Mutating a nanobody against a Vibrionales lipocalin-like protein

The target is a lipocalin-like domain-containing protein from Vibrionales.

Target sequence: MIDRNELAGTRWHCKTIKTGFMTQAFQPYQSLYERMTFTFQSDDTFMITESVKIEGKDGQVSKLEHHSSGRYSLKDGELSISIVDYSPTTETSDPVINQEYSSYEGLNVDYSAIVTEDSLYLFNKNRFEIFNWVCFKVQK

Starting nanobody, numbered sequentially along the chain: QVQLQESGGGLVQAGGSLRLSCVASGRTDDEYLMVWFRQAPGKERKFVAAIFKDRKAYAESVKGRFTISRDNAKNTVHLQMNSLKPEDTAVYYCHSIGLESWEEYWGKGTQVTVSS

The two are predicted to dock like this:
Amino acid sequence: MIDRNELAGTRWHCKTIKTGFMTQAFQPYQSLYERMTFTFQSDDTFMITESVKIEGKDGQVSKLEHHSSGRYSLKDGELSISIVDYSPTTETSDPVINQEYSSYEGLNVDYSAIVTEDSLYLFNKNRFEIFNWVCFKVQK
Amino acid sequence: QVQLQESGGGLVQAGGSLRLSCVASGRTDDEYLMVWFRQAPGKERKFVAAIFKDRKAYAESVKGRFTISRDNAKNTVHLQMNSLKPEDTAVYYCHSIGLESWEEYWGKGTQVTVSS
């Protein structure tokens, strides 16, 4: 049987699917805009660059950016990632928000995945209502 | 310009079946993601099933009981729900994401109530 990894060597620009829900850490805020570049470097390593804009109820905008990396597997429409390193490049003044993202270091995240030639859809199996992603392939 | 309309909800006994439909007016092809979400009272809206062309994904809690399908005729996606349980009680929302615009569209929802 031939294992086929449709993701290896690909890079994707992603945004979250908005459901209107915000987790407990973000309840003091009005909105959250997340963009991610998901790079599958090899058949089992990945890198993420995530950019987050956070709007306060007063209209002020904060920014958080990080690089994260680790290992992944894709099997039968199931994508599992294990986050090994988290490296923030820009943090907010709110340590609760900063910790919300840094706490992913050492975690496993599981998705139900639809992989096509041009699009990648990720449905988070651990938290179904948030952290779902729609991605388009970067052709470089 | 895309409008989504769900139908097929209702009251059913545990172990029963329902078939939901979502019609996506304003679309001209089958190259769009269609997703079913559900929201129980006081809970967050949760992923149920998705379809893009011939590819499908299911939440673990519904796998083997629910089937998502696309009517090749007319921008309609169905959710066949079998072996229904009281925990399946929710408002079911149809959701679509445009490939070119990345704009998200939601239907108004259809109530499914599963009584014991």

Structures and outcomes alike are computed, not measured: each effect comes from comparing how predicted interfaces score.

1. What happens when the binder's CDR2 takes Ile51Gln/Phe52Gly? The variant ranks lower than the starting design, which remains the incumbent. One hydrophobic side chain turns polar and its aromatic neighbour disappears, but neither design is placed reliably on the target, so contacts cannot explain the drop.

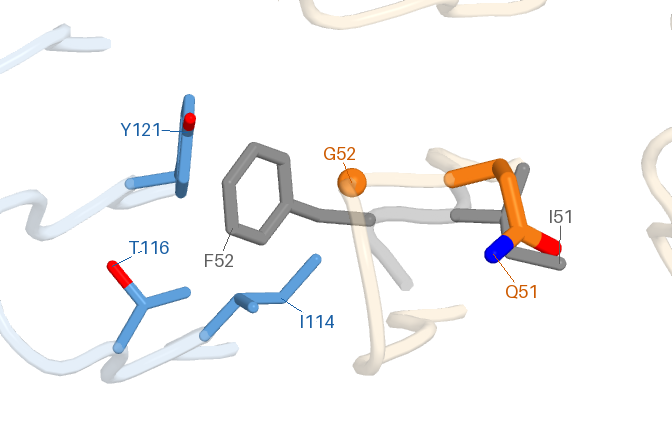
Ile51Gln/Phe52Gly is shown with target Ile114, Thr116 and Tyr121, with old side chains gray, new ones orange and target residues blue. Throughout, dashed lines are the polar contacts of just the one model drawn; the text counts only contacts that most of the models share.

2. What about Ile51Met alone? It scores about level with the incumbent and is not kept. Methionine is more flexible than isoleucine but still hydrophobic, and the nanobody's position remains uncertain.

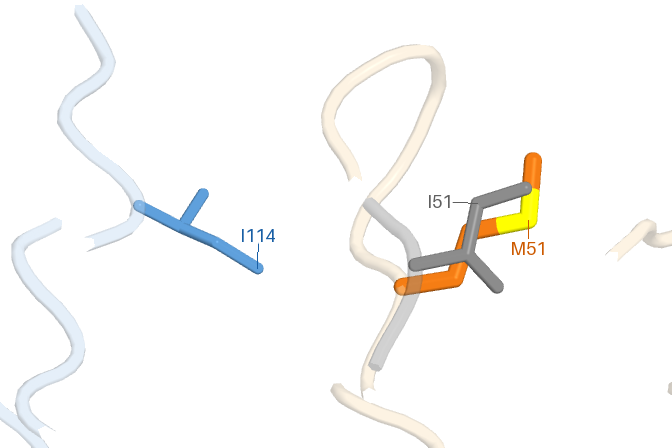
Ile51Met is shown with target Ile114.

3. How does Phe52Val/Gly98Asp, spanning CDR2 and CDR3, fare? It ranks far higher and becomes the incumbent. A credible complex now appears, with binder Val52 against Ile114 and Tyr121 on the target's strands, while binder Asp98 makes no lasting contact. A compact hydrophobic group may fit where a ring does not, or aspartate may shape CDR3; the pair shares the credit.

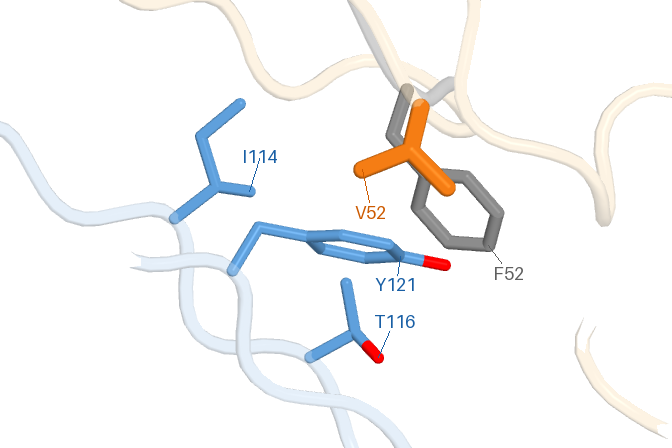
Phe52Val is shown with target Ile114, Thr116 and Tyr121.

4. What does Ile51Leu/Arg55Gly do in CDR2? It scores far below the incumbent and is dropped. Binder Arg55 forms a salt bridge with target Glu6, lies against Ile114 and Val115, and hydrogen-bonds to the Val115 backbone, whereas binder Ile51 has no stable partner. The variant no longer docks convincingly. Losing arginine's side chain is a plausible cause, though the mutations are not separated.

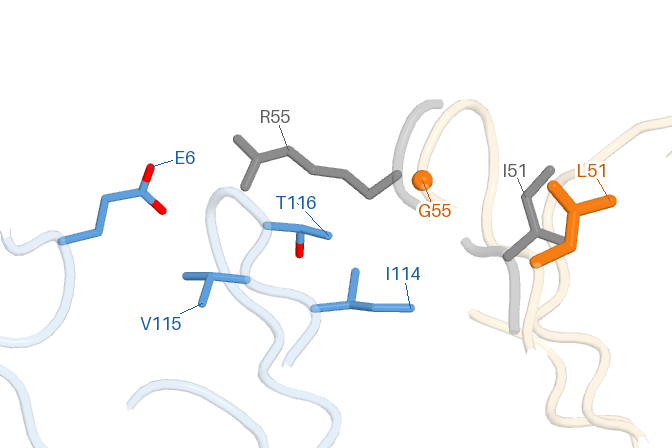
Ile51Leu/Arg55Gly is shown with target Glu6, Ile114, Val115 and Thr116.

5. Where does Trp102Thr, in CDR3, leave the design? It ranks about the same, and tryptophan stays. Trp102 covers target His13, Cys14, Lys15 and Arg35; threonine keeps only the packing and backbone hydrogen bond with Lys15. The ring's broader footprint seems to add little in this design.

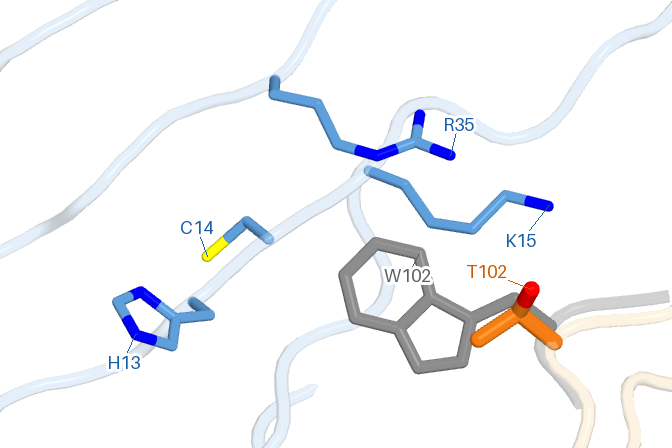
Trp102Thr is shown with target His13, Cys14, Lys15 and Arg35.

6. And if CDR2 takes Ala50Val/Lys53Tyr? The design ranks far lower and is discarded. In the incumbent, binder Ala50 rests on target Phe123, and binder Lys53 has no regular contact. The variant's placement is unreliable. Valine may crowd a snug site, but the new tyrosine could also be responsible.

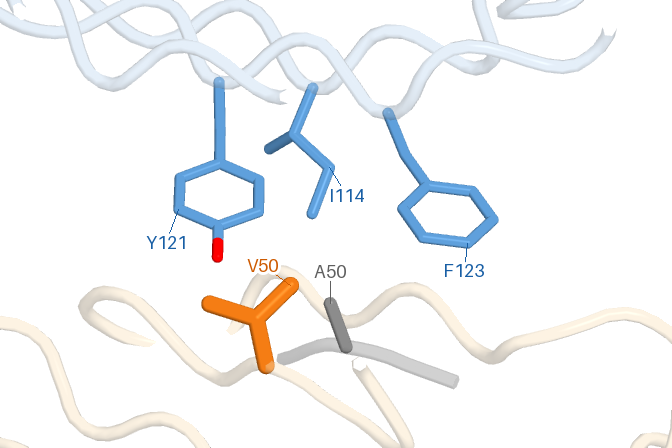
Ala50Val is shown with target Ile114, Tyr121 and Phe123.

7. What comes of Glu100Pro in CDR3? It scores above the incumbent and replaces it. Glutamate holds no steady contact, whereas proline sits against target Phe136. Binder Leu99 also reaches target Val134, although binder Trp102 loses its backbone hydrogen bond to target Lys15. Proline's nonpolar ring probably suits the aromatic surface, and its rigidity may settle the loop.

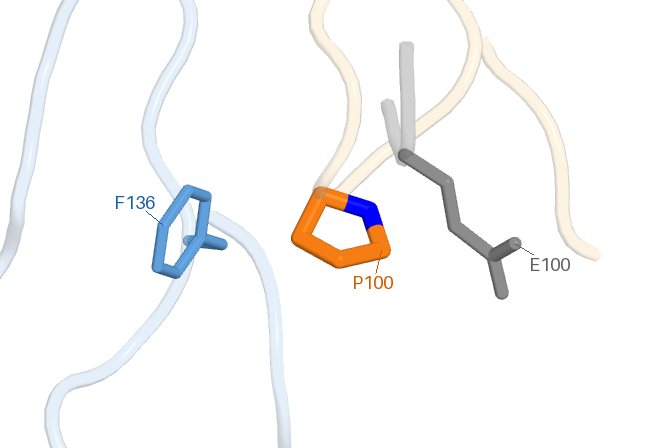
Glu100Pro is shown with target Phe136.

8. How does Leu99Val, next door, compare? It ranks lower, so leucine stays. Leu99 lies across target Tyr121, Val134 and Phe136, while valine only grazes these and Ser119. The shorter side chain apparently lacks the reach to fill this hydrophobic patch.

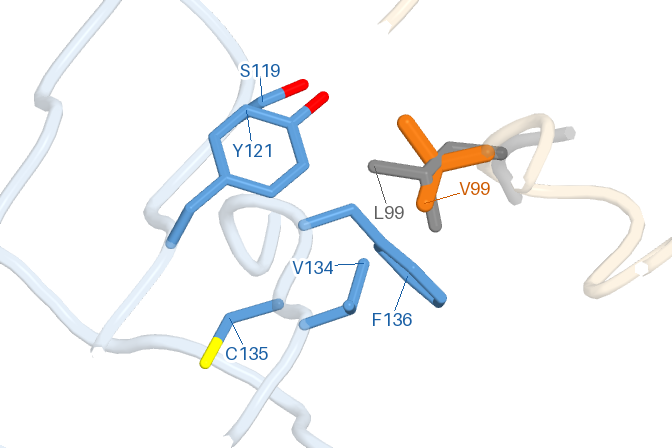
Leu99Val is shown with target Ser119, Tyr121, Val134, Cys135 and Phe136.

9. What follows from Arg55Lys/Trp102Leu? The pair scores below the incumbent and is set aside. Lysine still meets target Ile114 and the Val115 backbone but loses the Glu6 salt bridge and the Val115 packing. Leucine keeps target Lys15 and Phe136 while giving up His13, Cys14 and Arg35. Binder Leu99 and Pro100 also leave target Val134 and Phe136, respectively. Either mutation could bear the cost.

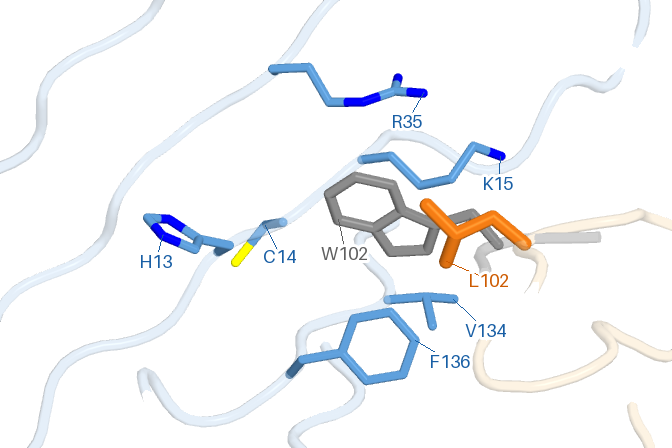
Trp102Leu is shown with target His13, Cys14, Lys15, Arg35, Val134 and Phe136.

10. What if Leu99Arg puts a positive charge in CDR3? The ranking hardly moves, and the incumbent stands. Arginine forms a salt bridge with target Asp118, hydrogen-bonds to Ser119 and still touches Phe136, but leaves Tyr121 and Val134. Binder Pro100 also comes off target Phe136. The polar gains seem roughly to offset the lost packing.

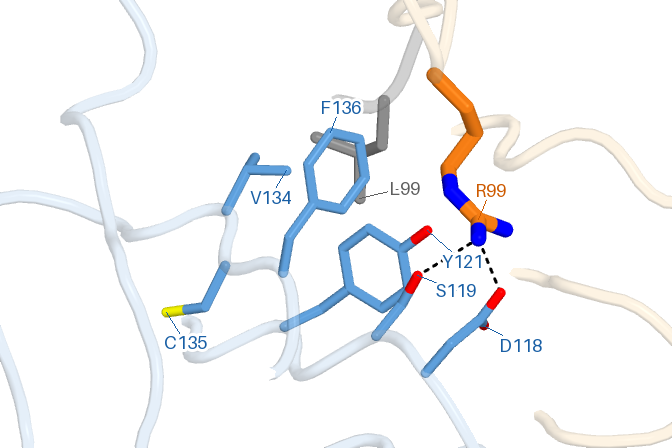
Leu99Arg is shown with target Asp118, Ser119, Tyr121, Val134, Cys135 and Phe136.

11. Where does Lys56Thr/Ile97Asn land? It ranks higher, and both mutations are carried forward. Binder position 56, in CDR2, only brushes target Ile114 before and after, and binder position 97, in CDR3, meets target Val134 either way. Binder Leu99 does gain target Cys135, hinting at a better-seated loop, but the mutated residues' own contacts do not explain the result.

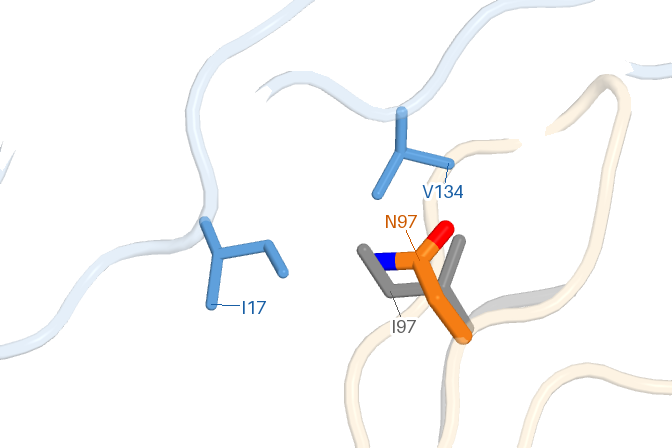
Ile97Asn is shown with target Ile17 and Val134.

12. What do two leucines, Asn97Leu/Trp102Leu, do for CDR3? They rank far lower and are not adopted. Leu97 still touches target Val134, but binder Leu102 holds only target Lys15 and Phe136, losing tryptophan's wider packing and the hydrogen bond it now makes to the Val134 backbone. Framework contacts with target Phe128 and Glu129 also thin, while new ones form with Ser112 and Ile17. The missing ring is a likely contributor, though not isolated.

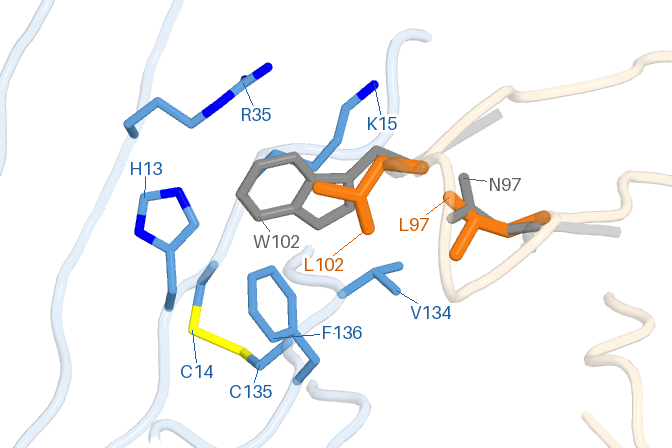
Asn97Leu/Trp102Leu is shown with target residues including His13, Lys15, Arg35, Val134 and Phe136.

13. How does arginine fare in company, as Ile51Thr/Leu99Arg? This version scores below the incumbent, which stays. Binder Arg99 again trades hydrophobic packing for target Asp118 and Ser119. Binder Pro100 and Trp102 lose target Phe136 and Val134, respectively, including tryptophan's hydrogen bond. The trade may cost more in this loop, or binder Thr51 may act indirectly, since it has no steady target contact.

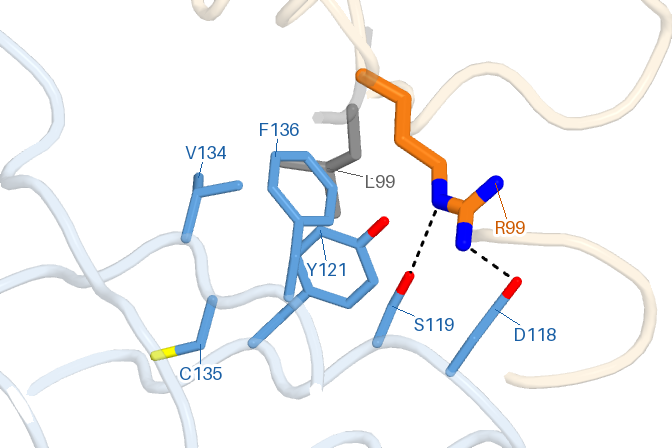
Leu99Arg is shown with target Asp118, Ser119, Tyr121, Val134, Cys135 and Phe136.

14. What is the effect of Leu33Asp/Asn97Gly? It falls far below the incumbent and is dropped. In CDR1, aspartate keeps leucine's contact with target Tyr121 and adds a hydrogen bond to it. Glycine lets go of target Val134, and binder Trp102 loses its hydrogen bond there. Burying a charge and loosening CDR3 could each outweigh the new bond.

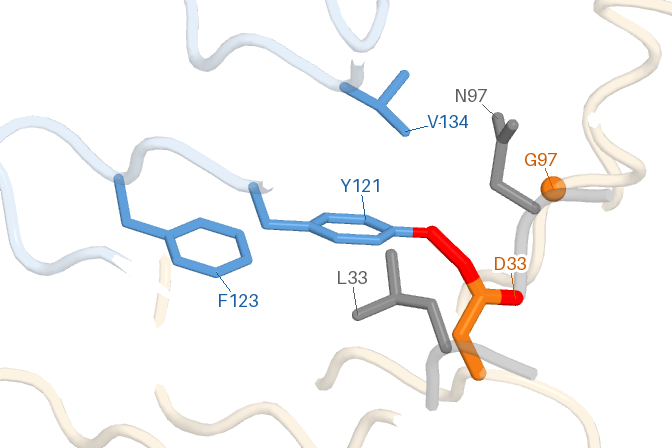
Leu33Asp/Asn97Gly is shown with target Tyr121, Phe123 and Val134.

15. What about Val52Ile/Trp102Leu? It ranks far lower, leaving the incumbent in place. Isoleucine meets target Ile114 and Tyr121 as valine does, while leucine again reaches only target Lys15 and Phe136. Binder Glu44 also comes near the like charge of target Glu129. The contacts point mainly toward the lost tryptophan, though isoleucine's extra bulk may matter.

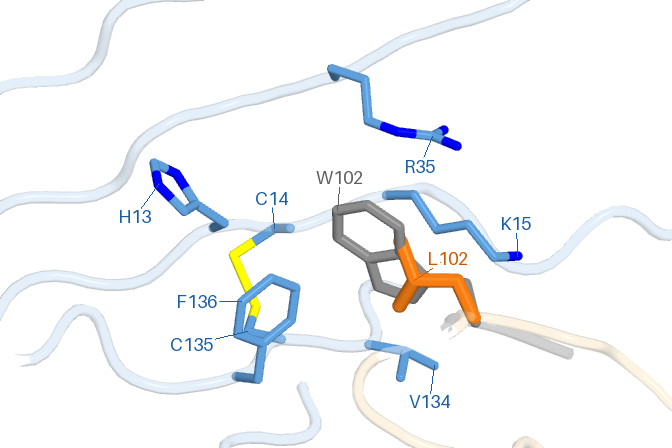
Trp102Leu is shown with target residues including His13, Lys15, Arg35, Val134 and Phe136.

16. What happens when Asn97Ile/Pro100Glu restores two starting residues? The design scores far below the incumbent and is not kept. Isoleucine touches target Lys15 as well as Val134, but glutamate only skims Phe136. Binder Leu99 loses target Cys135, and binder Trp102 loses its packing and hydrogen bond at target Val134. This suggests that the binder's Asn97 and Pro100, as a pair, help position their neighbours.

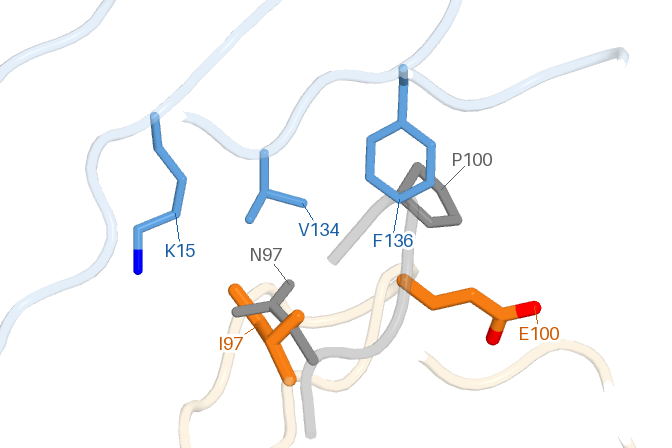
Asn97Ile/Pro100Glu is shown with target Lys15, Val134 and Phe136.

17. How does Leu33Glu/Leu99Ile compare? It ranks far lower, so both leucines stay. Glutamate still lies on target Tyr121, while isoleucine keeps target Val134 and Phe136 but misses Tyr121 and Cys135. Binder Pro100 loses its packing and Trp102 its hydrogen bond, despite new contacts elsewhere with target Lys15 and Thr116. An acid on an aromatic surface and a differently branched side chain may both contribute.

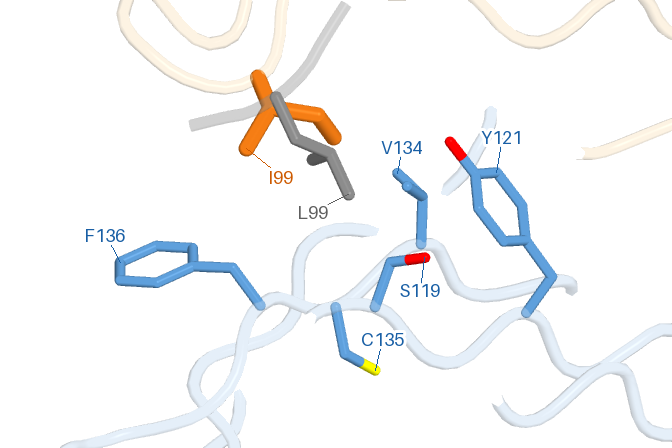
Leu99Ile is shown with target Ser119, Tyr121, Val134, Cys135 and Phe136.

18. What does Arg55Lys do by itself? It scores about even with the incumbent, which keeps arginine. Lysine loses the salt bridge to target Glu6 but preserves the Ile114 packing and the hydrogen bond to the Val115 backbone. The bridge therefore looks dispensable, which points to Trp102Leu in step 9, although the surrounding design differs.

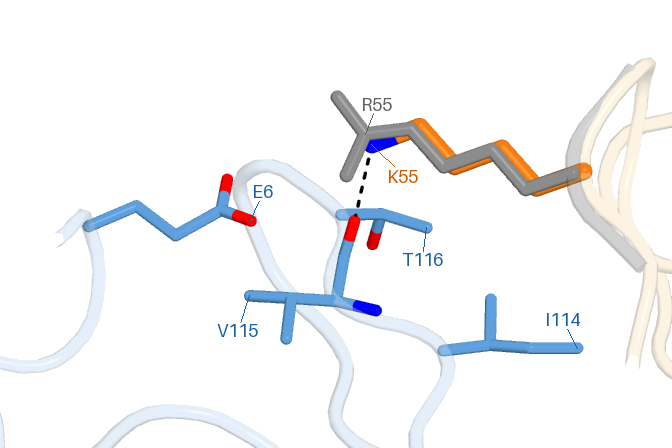
Arg55Lys is shown with target Glu6, Ile114, Val115 and Thr116.

The best design is the incumbent from step 11, carrying Phe52Val/Lys56Thr/Ile97Asn/Gly98Asp/Glu100Pro. It ranks far higher than the start, and its interface is predicted with confidence.

Final sequence: QVQLQESGGGLVQAGGSLRLSCVASGRTDDEYLMVWFRQAPGKERKFVAAIVKDRTAYAESVKGRFTISRDNAKNTVHLQMNSLKPEDTAVYYCHSNDLPSWEEYWGKGTQVTVSS

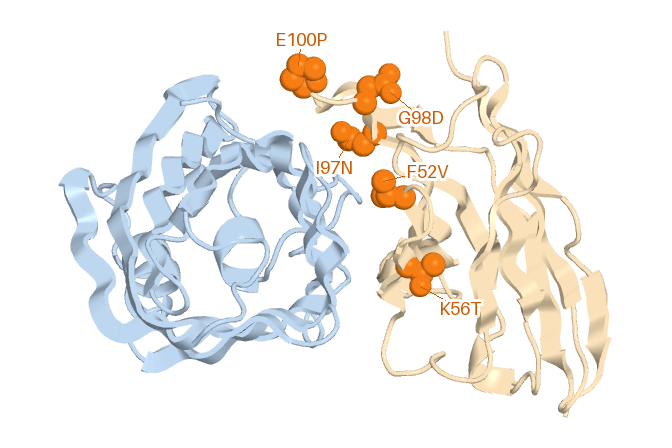
The whole final complex shows the target in pale blue and the binder in pale orange, with side chains that differ from the start as orange spheres.

So what does this target want from a binder? The predictions favor hydrophobic cover for its strands. In CDR3, that means Leu99 across target Tyr121, Val134, Cys135 and Phe136, with binder Pro100 on that same Phe136 and binder Asn97 nearby. Binder Trp102 spans target His13 to Lys15 and Arg35 and bonds to the Val134 backbone, although threonine scores about as well in an earlier design.

In CDR2, they favor compact Ala50 and Val52 against target Phe123, Ile114 and Tyr121, and arginine or lysine at binder position 55 to reach the target's Val115 backbone. Binder framework residues Phe37, Phe47 and Trp106 add aromatic packing, but are never varied.

The predictions disfavor shortening binder Leu99 to valine, and arginine there brings no gain. On the evidence of paired mutations only, they also argue against leucine at binder position 102, acids at 33, glycine at 55 or 97, and valine at 50.